# Fitting a nanobody to a mixed surface on an NTF2 family protein

How does a binder cover exposed hydrophobic side chains when charged groups sit right beside them? Burying a greasy surface is favorable, but stripping water from a charge is costly unless a new partner replaces it. Our target, a nuclear transport factor 2 (NTF2) family protein from Myxococcia, poses this problem across its helices, strands and loops.

Target sequence: MAGEDRMDLLDFQDLFRATDEGNGERLSKYLHADLELNLPGVEGVDEPSDRQDYLAFLTESNRFREQRHERTEHLPTHIKIEGSFVAVRGFLKITLPAQPDQYHPYTDLLKLHQGQIIEYNIGYDI

Starting nanobody: QVQLVESGGGLVQAGGSLRLACIASGRTFFISSMAWFRQAPGKEREFVAAIEFREGALYYGESVKGRFTISRDNAKNTVYLQMNRLKPEDTAVYFCAATLTFDNDINDESIYQFWGQGTQVTVSS

Folding the sequences together gives this model.
Amino acid sequence: MAGEDRMDLLDFQDLFRATDEGNGERLSKYLHADLELNLPGVEGVDEPSDRQDYLAFLTESNRFREQRHERTEHLPTHIKIEGSFVAVRGFLKITLPAQPDQYHPYTDLLKLHQGQIIEYNIGYDI
Amino acid sequence: QVQLVESGGGLVQAGGSLRLACIASGRTFFISSMAWFRQAPGKEREFVAAIEFREGALYYGESVKGRFTISRDNAKNTVYLQMNRLKPEDTAVYFCAATLTFDNDINDESIYQFWGQGTQVTVSS
Repeated sequence: MAGEDRMDLLDFQDLFRATDEGNGERLSKYLHADLELNLPGVEGVDEPSDRQDYLAFLTESNRFREQRHERTEHLPTHIKIEGSFVAVRGFLKITLPAQPDQYHPYTDLLKLHQGQIIEYNIGYDI
Repeated sequence: QVQLVESGGGLVQAGGSLRLACIASGRTFFISSMAWFRQAPGKEREFVAAIEFREGALYYGESVKGRFTISRDNAKNTVYLQMNRLKPEDTAVYFCAATLTFDNDINDESIYQFWGQGTQVTVSS
């Protein structure tokens, strides 16, 4: 439907929450079937990952994190939407029992197609 | 969904060298770090070395620093452990481990999700 070809700030908030909760069903609504996912700055990764692999990764990683009582929060500080392109900056907050919280900056560069992410470039800074 | 297979273990005289390899297969795209641990009979598992994939940072346990070198061949999804000047105290089963998680405690075995079956290294005096 024509009203479904865009993502707004509430959609990105839901995307990040779904990611942190390991909710693949909820996350998958935002991922185009032809998704190409990249990890800029990781050596030796020349080919993109796809939607199925990303969803499997999310499920496995969150199951593992739950076993060790680890929680993550993607805390966006800037979201800039220009047509089909989106840039997000923020911090990944990691919480573990009896440890100081960790904050890791991240930058996402996305391309949208018909209201879904078709290119997803996830970059974590040093 | 990641499988790790170690190779290169064996029997060697003190002062000798061995090179271990760990080949990762399966859904390897998201591996963020790989490490070597070892366990001698009757002892707890001990951190040996690790490599972070994003920055290529290398980490070593104190007992092996200066003698062991960890390296990676990205094209082959393989991590190596070059072990020089081996001592009888290095005798152990050596395990390869990998994680998909983003965590800063690289020497903590609890962050590693996937483990190989291990390869025996025996150093005779």

Numbering is sequential along each chain and follows no antibody scheme. All structures and binding effects here are computed, and experiments might show something different. Each candidate is built from the baseline, the best design so far. CDR1, CDR2 and CDR3 are the nanobody's variable loops.

## 1. F29Y, F102D and D103P

The binder's Phe29, in CDR1, lies against target residues Leu37, Asn38, Leu39, Val45, Pro48 and Ser49. In CDR3, Phe102 meets target Tyr124, and Asp103 forms a salt bridge with target Arg68.

With all three mutations, the candidate is predicted to be a much weaker binder. It has no reliable placement on the target, so we cannot trace the loss to one change.

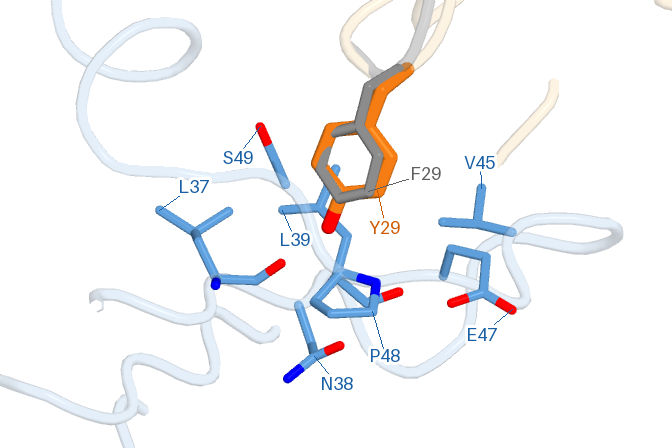
F29Y overlaid on the earlier pose near Leu37, Leu39 and Pro48, with the old side chain gray, the new one orange and target residues blue. Dashes in these pictures mark polar contacts in a single prediction; a bond that most other predictions lack is treated as absent in the text.

## 2. R54H

Arg54, in the binder's CDR2, rests against target Val42 and Tyr124.

On this prediction, R54H makes binding far weaker. The binding geometry becomes uncertain. Histidine is shorter and usually neutral, so arginine's reach or charge may matter here.

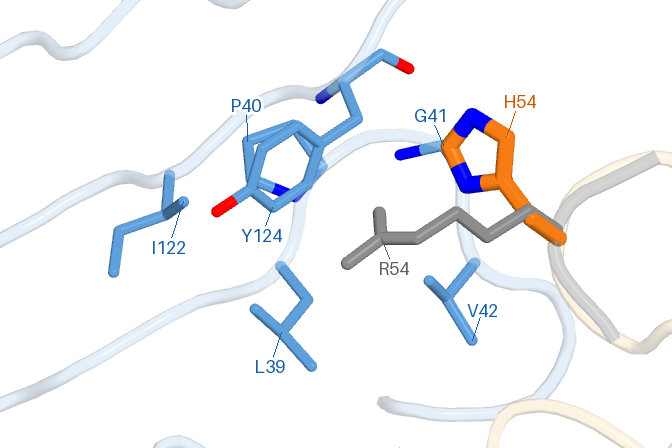
R54H overlaid on the earlier pose near target Val42 and Tyr124.

## 3. I111D

The binder's Ile111, in CDR3, leans on target Arg68.

Relative to the baseline, I111D greatly weakens the predicted association. No dependable pose emerges. A nearby arginine does not guarantee a useful salt bridge, and the hydrophobic isoleucine may also support its own loop.

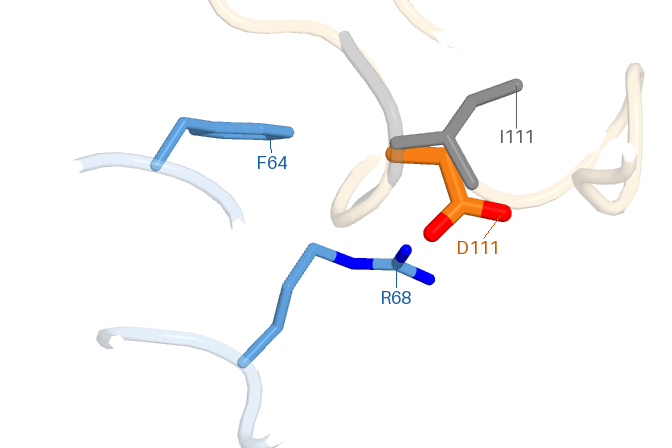
I111D overlaid on the earlier pose beside target Phe64 and Arg68.

## 4. F29L, E55M and D105Y

Binder Phe29 spans the target patch around Leu37 and Pro48. Binder Glu55 has no lasting contact, and Asp105 only grazes target Gln99.

With these mutations, the nanobody is expected to bind worse. Tyr105 gains contact with target Gln99 and Gln102, and Met55 finds no partner. Leu29 keeps only target Leu39 and Ser49, while binder Asn74 loses target Gly44. The shrunken coverage at position 29 is a plausible cause.

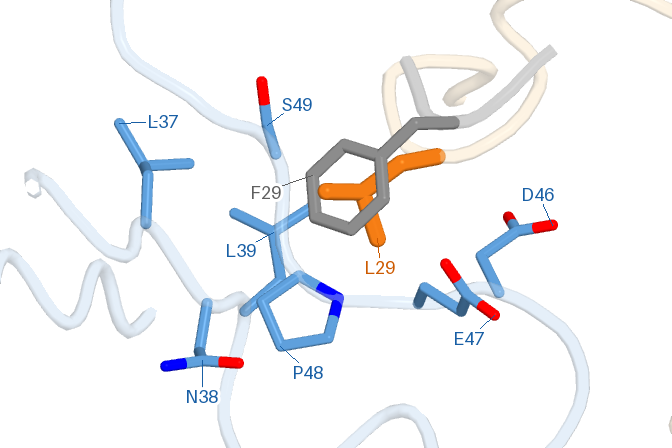
F29L among target Leu37, Leu39, Pro48 and Ser49.

## 5. E55F, L100M and T101N

Binder Glu55 is free of the target, while Leu100 and Thr101, in CDR3, touch target Phe57 and Phe64 respectively.

This candidate is computed to be the weaker binder. Its placement is too uncertain for contacts to explain why.

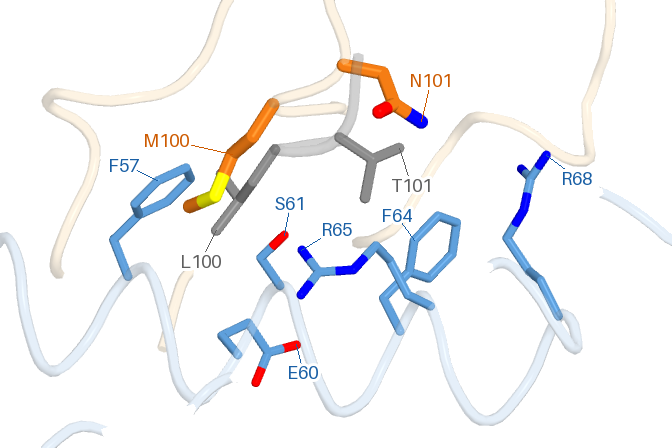
L100M and T101N near target Phe57, Phe64 and Arg68.

## 6. L100Y

The binder's Leu100 contacts just one target residue, Phe57, on a helix.

On this prediction, L100Y makes binding much stronger. Tyr100 keeps Phe57, adds target Ser61 and hydrogen-bonds to target Glu60. Binder Gln1 and Arg27 also engage Glu60, although some contacts disappear, including the salt bridge from binder Asp103 to target Arg68. Tyrosine probably suits this helix by offering a ring to the phenylalanine and a hydroxyl to the carboxylate. This candidate becomes the baseline.

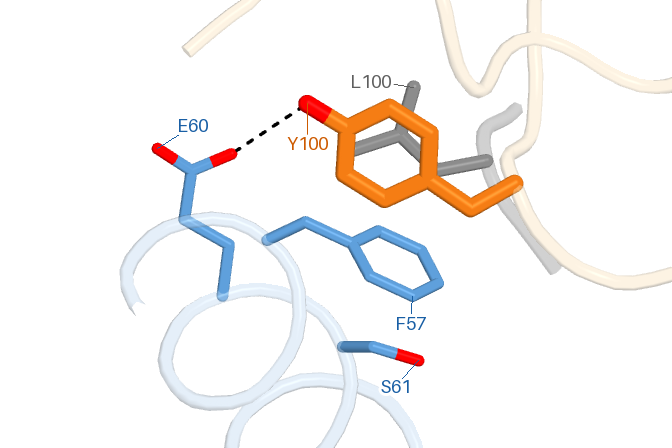
L100Y beside target Phe57, Glu60 and Ser61.

## 7. Y100H, N104G and Y112I

Binder Tyr100 engages target Phe57, Glu60 and Ser61. Binder Asn104 touches target Gln102 and makes a backbone hydrogen bond to it, while Tyr112 brushes target Phe64.

Together, the mutations sharply weaken the predicted association. His100 retains only Phe57, Gly104 loses its contacts, and Ile112 remains marginal. Binder Arg27 also loses target Phe57 and Glu60. Both lost sets of CDR3 hydrogen bonds may contribute.

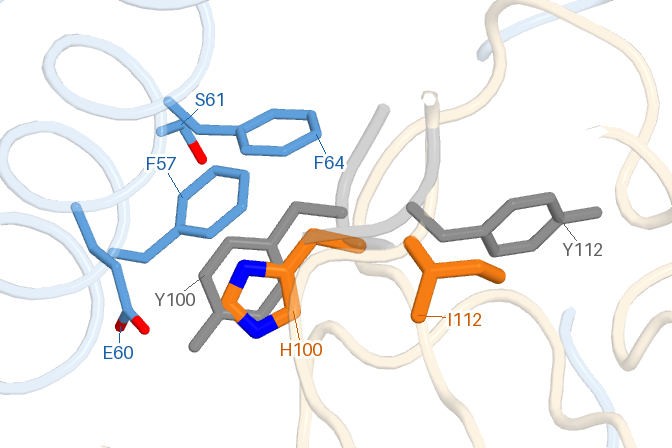
Y100H and Y112I near target Phe57, Glu60 and Phe64.

## 8. F102L, D103S and Q113D

In the baseline, binder Phe102 meets target Tyr124, and Asp103 hydrogen-bonds to target Gln102. Binder Gln113 touches target Phe64 and bonds to the backbone of target Glu60.

With these mutations, the nanobody is expected to bind better. Leu102 sits against target Leu92 and makes a backbone hydrogen bond to target His104. Ser103 keeps the Gln102 bond. Asp113 stays on Phe64 and forms a salt bridge with target Arg68, while binder Thr101 gains contact with Arg68 and a hydrogen bond to target Glu70.

CDR3 seems to fit the strands and charges better, though no single mutation can take the credit. All three join Tyr100 in the new baseline.

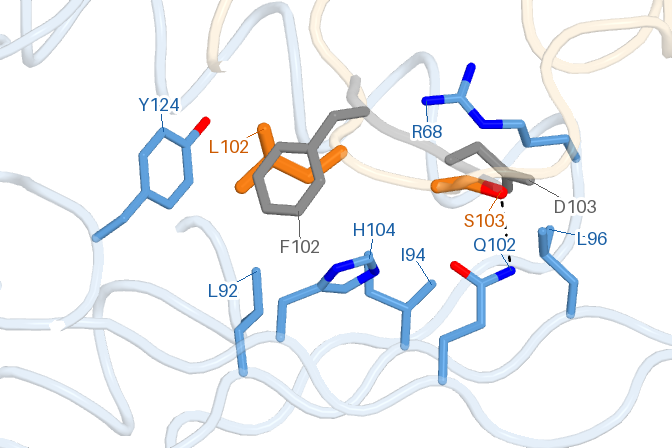
F102L and D103S near target Leu92, Gln102, His104 and Tyr124.

## 9. R27N, T101N and F114R

Binder Arg27 lies along target Ala56 and Phe57 and pairs with Glu60. Binder Thr101 engages target Arg68 and Glu70, and Phe114 covers target Glu60 and Phe64.

This candidate is predicted to be a far weaker binder, with no trustworthy pose. Removing a positive charge and an aromatic ring from the same helix face could explain it.

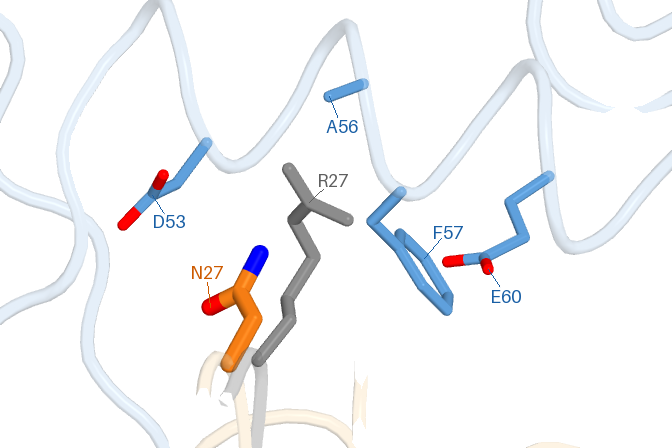
R27N overlaid on the earlier pose near target Ala56, Phe57 and Glu60.

## 10. Y100I

Binder Tyr100 now touches target Phe57, Glu60, Ser61 and Phe64, and hydrogen-bonds to Glu60.

On this prediction, Y100I makes binding much weaker. Ile100 touches the same residues but cannot make that bond. Binder Thr101 trades its bond to target Glu70 for one to Arg68, and Leu102 loses its bond to target His104. We infer that tyrosine's shape and hydroxyl help seat the whole loop, which hydrophobic contact alone does not achieve.

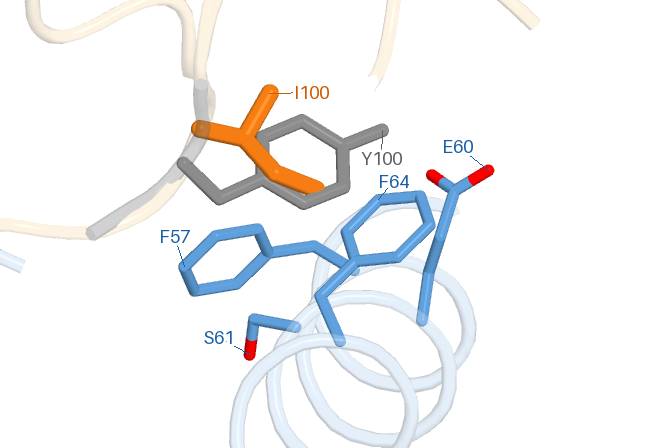
Y100I against target Phe57, Glu60, Ser61 and Phe64.

## 11. F29V

Binder Phe29 still covers the target patch that includes Leu37, Leu39, Val45 and Pro48.

Relative to the baseline, F29V weakens the predicted association. Val29 only skims target Leu39 and Ser49. Like leucine earlier, it appears too small to replace the broad ring.

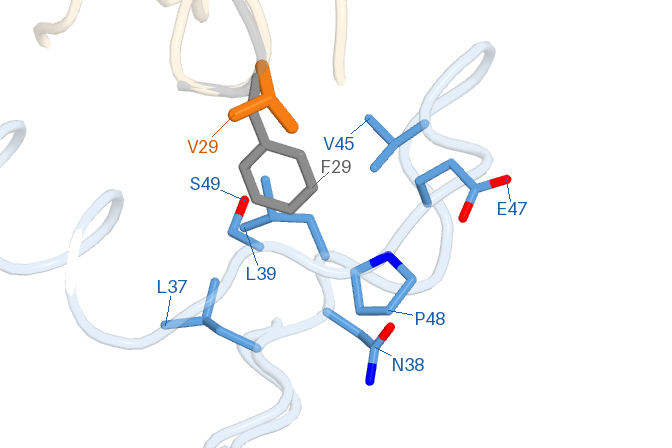
F29V near target Leu39, Pro48 and Ser49.

## 12. F30Y, F53K and D113V

Binder Phe30 nestles among target Leu37, Ser49, Asp53, Tyr54 and Phe57. Binder Phe53 grazes target Val42, and Asp113 touches target Phe64 and pairs with Arg68.

With these mutations, the nanobody is expected to bind far worse. Its position on the target is unresolved. A crowded hydroxyl, a new positive charge or the removed salt bridge could each be responsible.

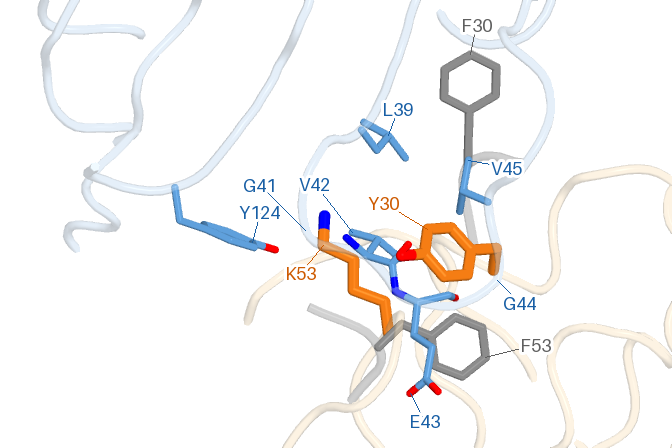
F30Y and F53K overlaid on the earlier pose, with target Leu39, Val42 and Tyr124.

## 13. T101S, N104T and D105L

Binder Thr101 touches target Arg68 and bonds to Glu70. Binder Asn104 and Asp105 both hydrogen-bond to target Gln102, and Asp105 also meets target Gln99.

The candidate is computed to be neither stronger nor weaker, so the baseline stays. Ser101 and Thr104 preserve their hydrogen bonds. Leu105 gives up its bond but touches target Leu96 and Gln99, perhaps an even exchange.

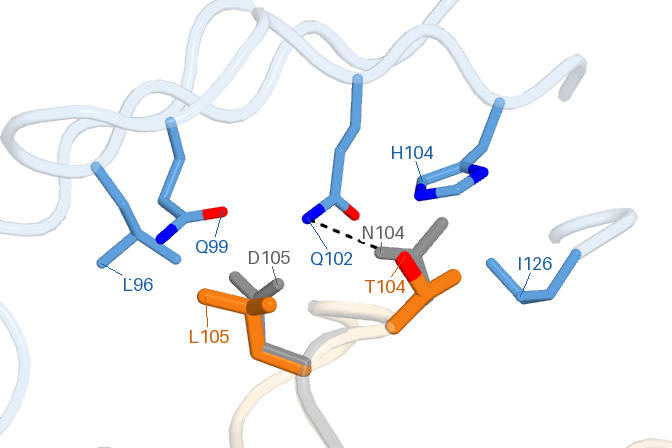
N104T and D105L near target Leu96, Gln99 and Gln102.

## 14. T101S

Here only binder Thr101 changes, with its contact to target Arg68 and its hydrogen bond to Glu70.

On this prediction, T101S leaves binding about the same, and it is not carried forward. Ser101 loses Arg68 but keeps the Glu70 bond, suggesting that threonine's methyl group is dispensable.

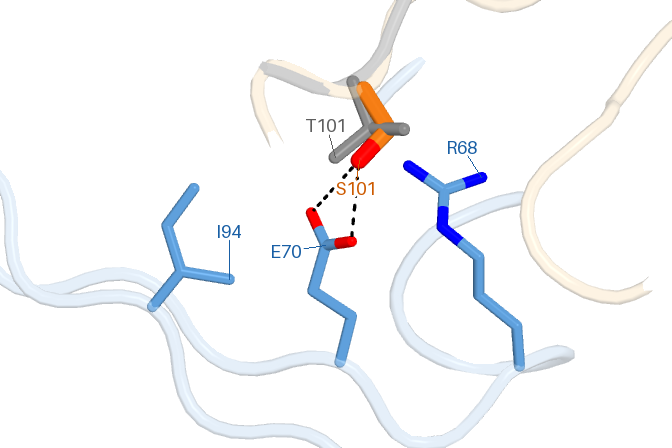
T101S near target Arg68, Glu70 and Ile94.

## 15. F29R

The binder's Phe29 presents a nonpolar face to the target patch between Leu37 and Ser49.

F29R weakens the predicted association. Arg29 touches target Pro48 and Ser49, hydrogen-bonding to Ser49 and to the backbone of Glu47 and Pro48. However, it leaves target Leu37, Asn38, Leu39 and Val45. The new polar bonds apparently cannot repay the lost hydrophobic burial.

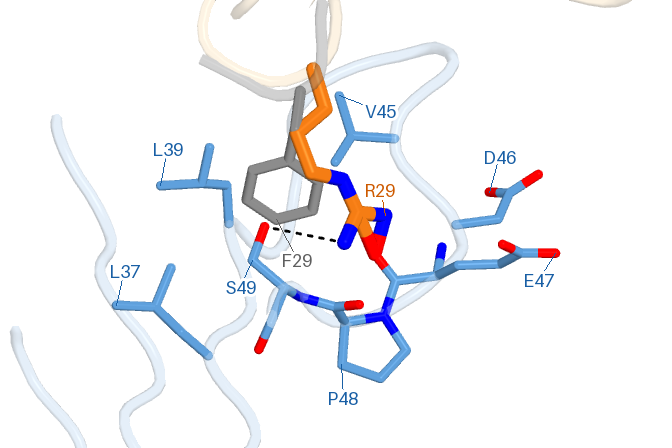
F29R near target Leu37, Glu47, Pro48 and Ser49.

## 16. R27K, Y100I and I111V

Binder Arg27 and Tyr100 both engage target Phe57 and Glu60, while Ile111 now has only slight contact with target Arg68.

With these mutations, the nanobody is expected to bind much worse, and no convincing pose is found. Y100I alone already causes a large predicted loss, so we learn little about the other two.

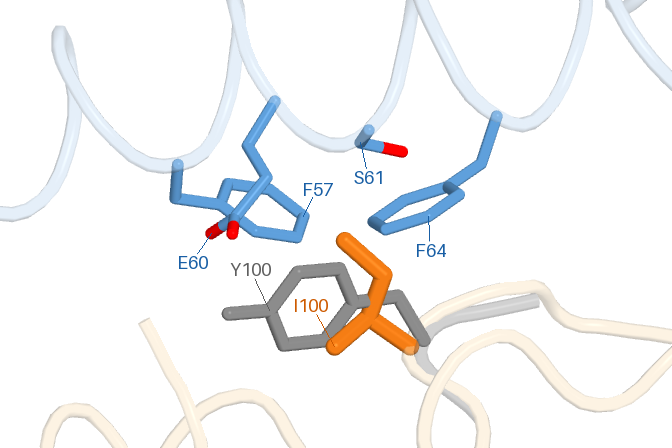
Y100I overlaid on the earlier pose near target Phe57, Glu60 and Phe64.

## 17. M34T

Met34, in the binder's CDR1, makes no persistent contact with the target.

The M34T candidate is predicted to bind about as well as the baseline, which is retained. Thr34 also stays clear of the target, consistent with the neutral result, though binder Arg54 gains a hydrogen bond to the backbone of target Pro40.

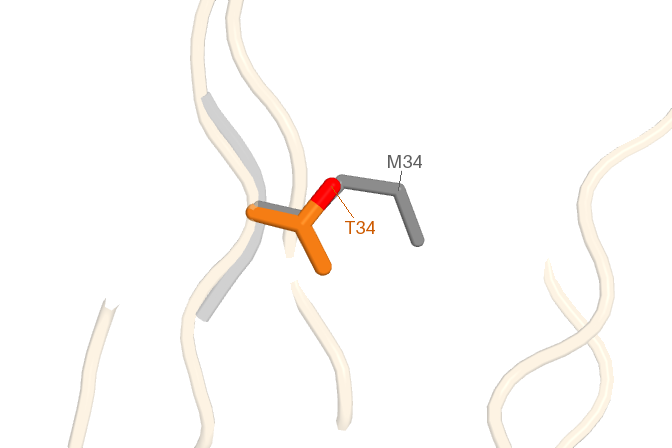
M34T, with no target residue close enough to draw.

## What this target asks of a binder

The best design is candidate 8, carrying L100Y, F102L, D103S and Q113D. It is predicted to bind far better than the starting nanobody, and its modelled interface is well defined.

Final sequence: QVQLVESGGGLVQAGGSLRLACIASGRTFFISSMAWFRQAPGKEREFVAAIEFREGALYYGESVKGRFTISRDNAKNTVYLQMNRLKPEDTAVYFCAATYTLSNDINDESIYDFWGQGTQVTVSS

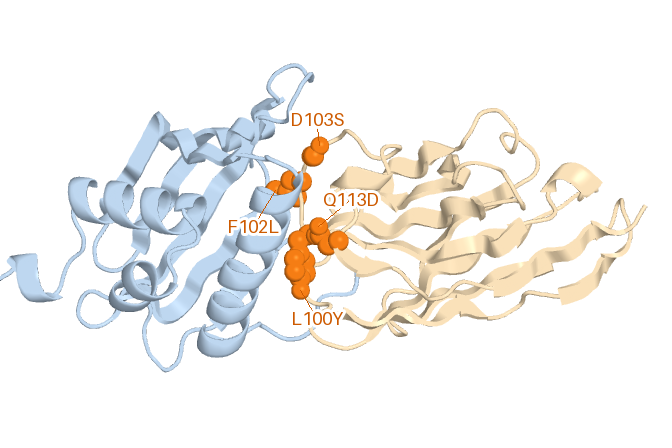
The final complex, with the target pale blue, the binder pale orange and side chains that differ from the start as orange spheres.

The predictions favor aromatic rings on the target's hydrophobic patches, with polar partners for the neighboring charges. The clearest case is binder Tyr100, which covers the helix from target Phe57 to Phe64 while hydrogen-bonding to Glu60. Phenylalanine is favored at binder position 29, over target Leu37, Leu39, Val45 and Pro48, and arginine over histidine at 54, beside target Tyr124.

Other preferences come from contacts and grouped mutations, so they are less certain. Binder Phe30 and Phe114 extend the aromatic cover, Arg27 and Asp113 pair with target Glu60 and Arg68, and Leu102 meets target Leu92. A small hydroxyl side chain at binder position 101 serves target Glu70, while polar groups at 103 and 104 serve target Gln102.

The predictions argue against smaller or charged residues at binder position 29, purely aliphatic ones at 100, and aspartate at 111 in the starting loop.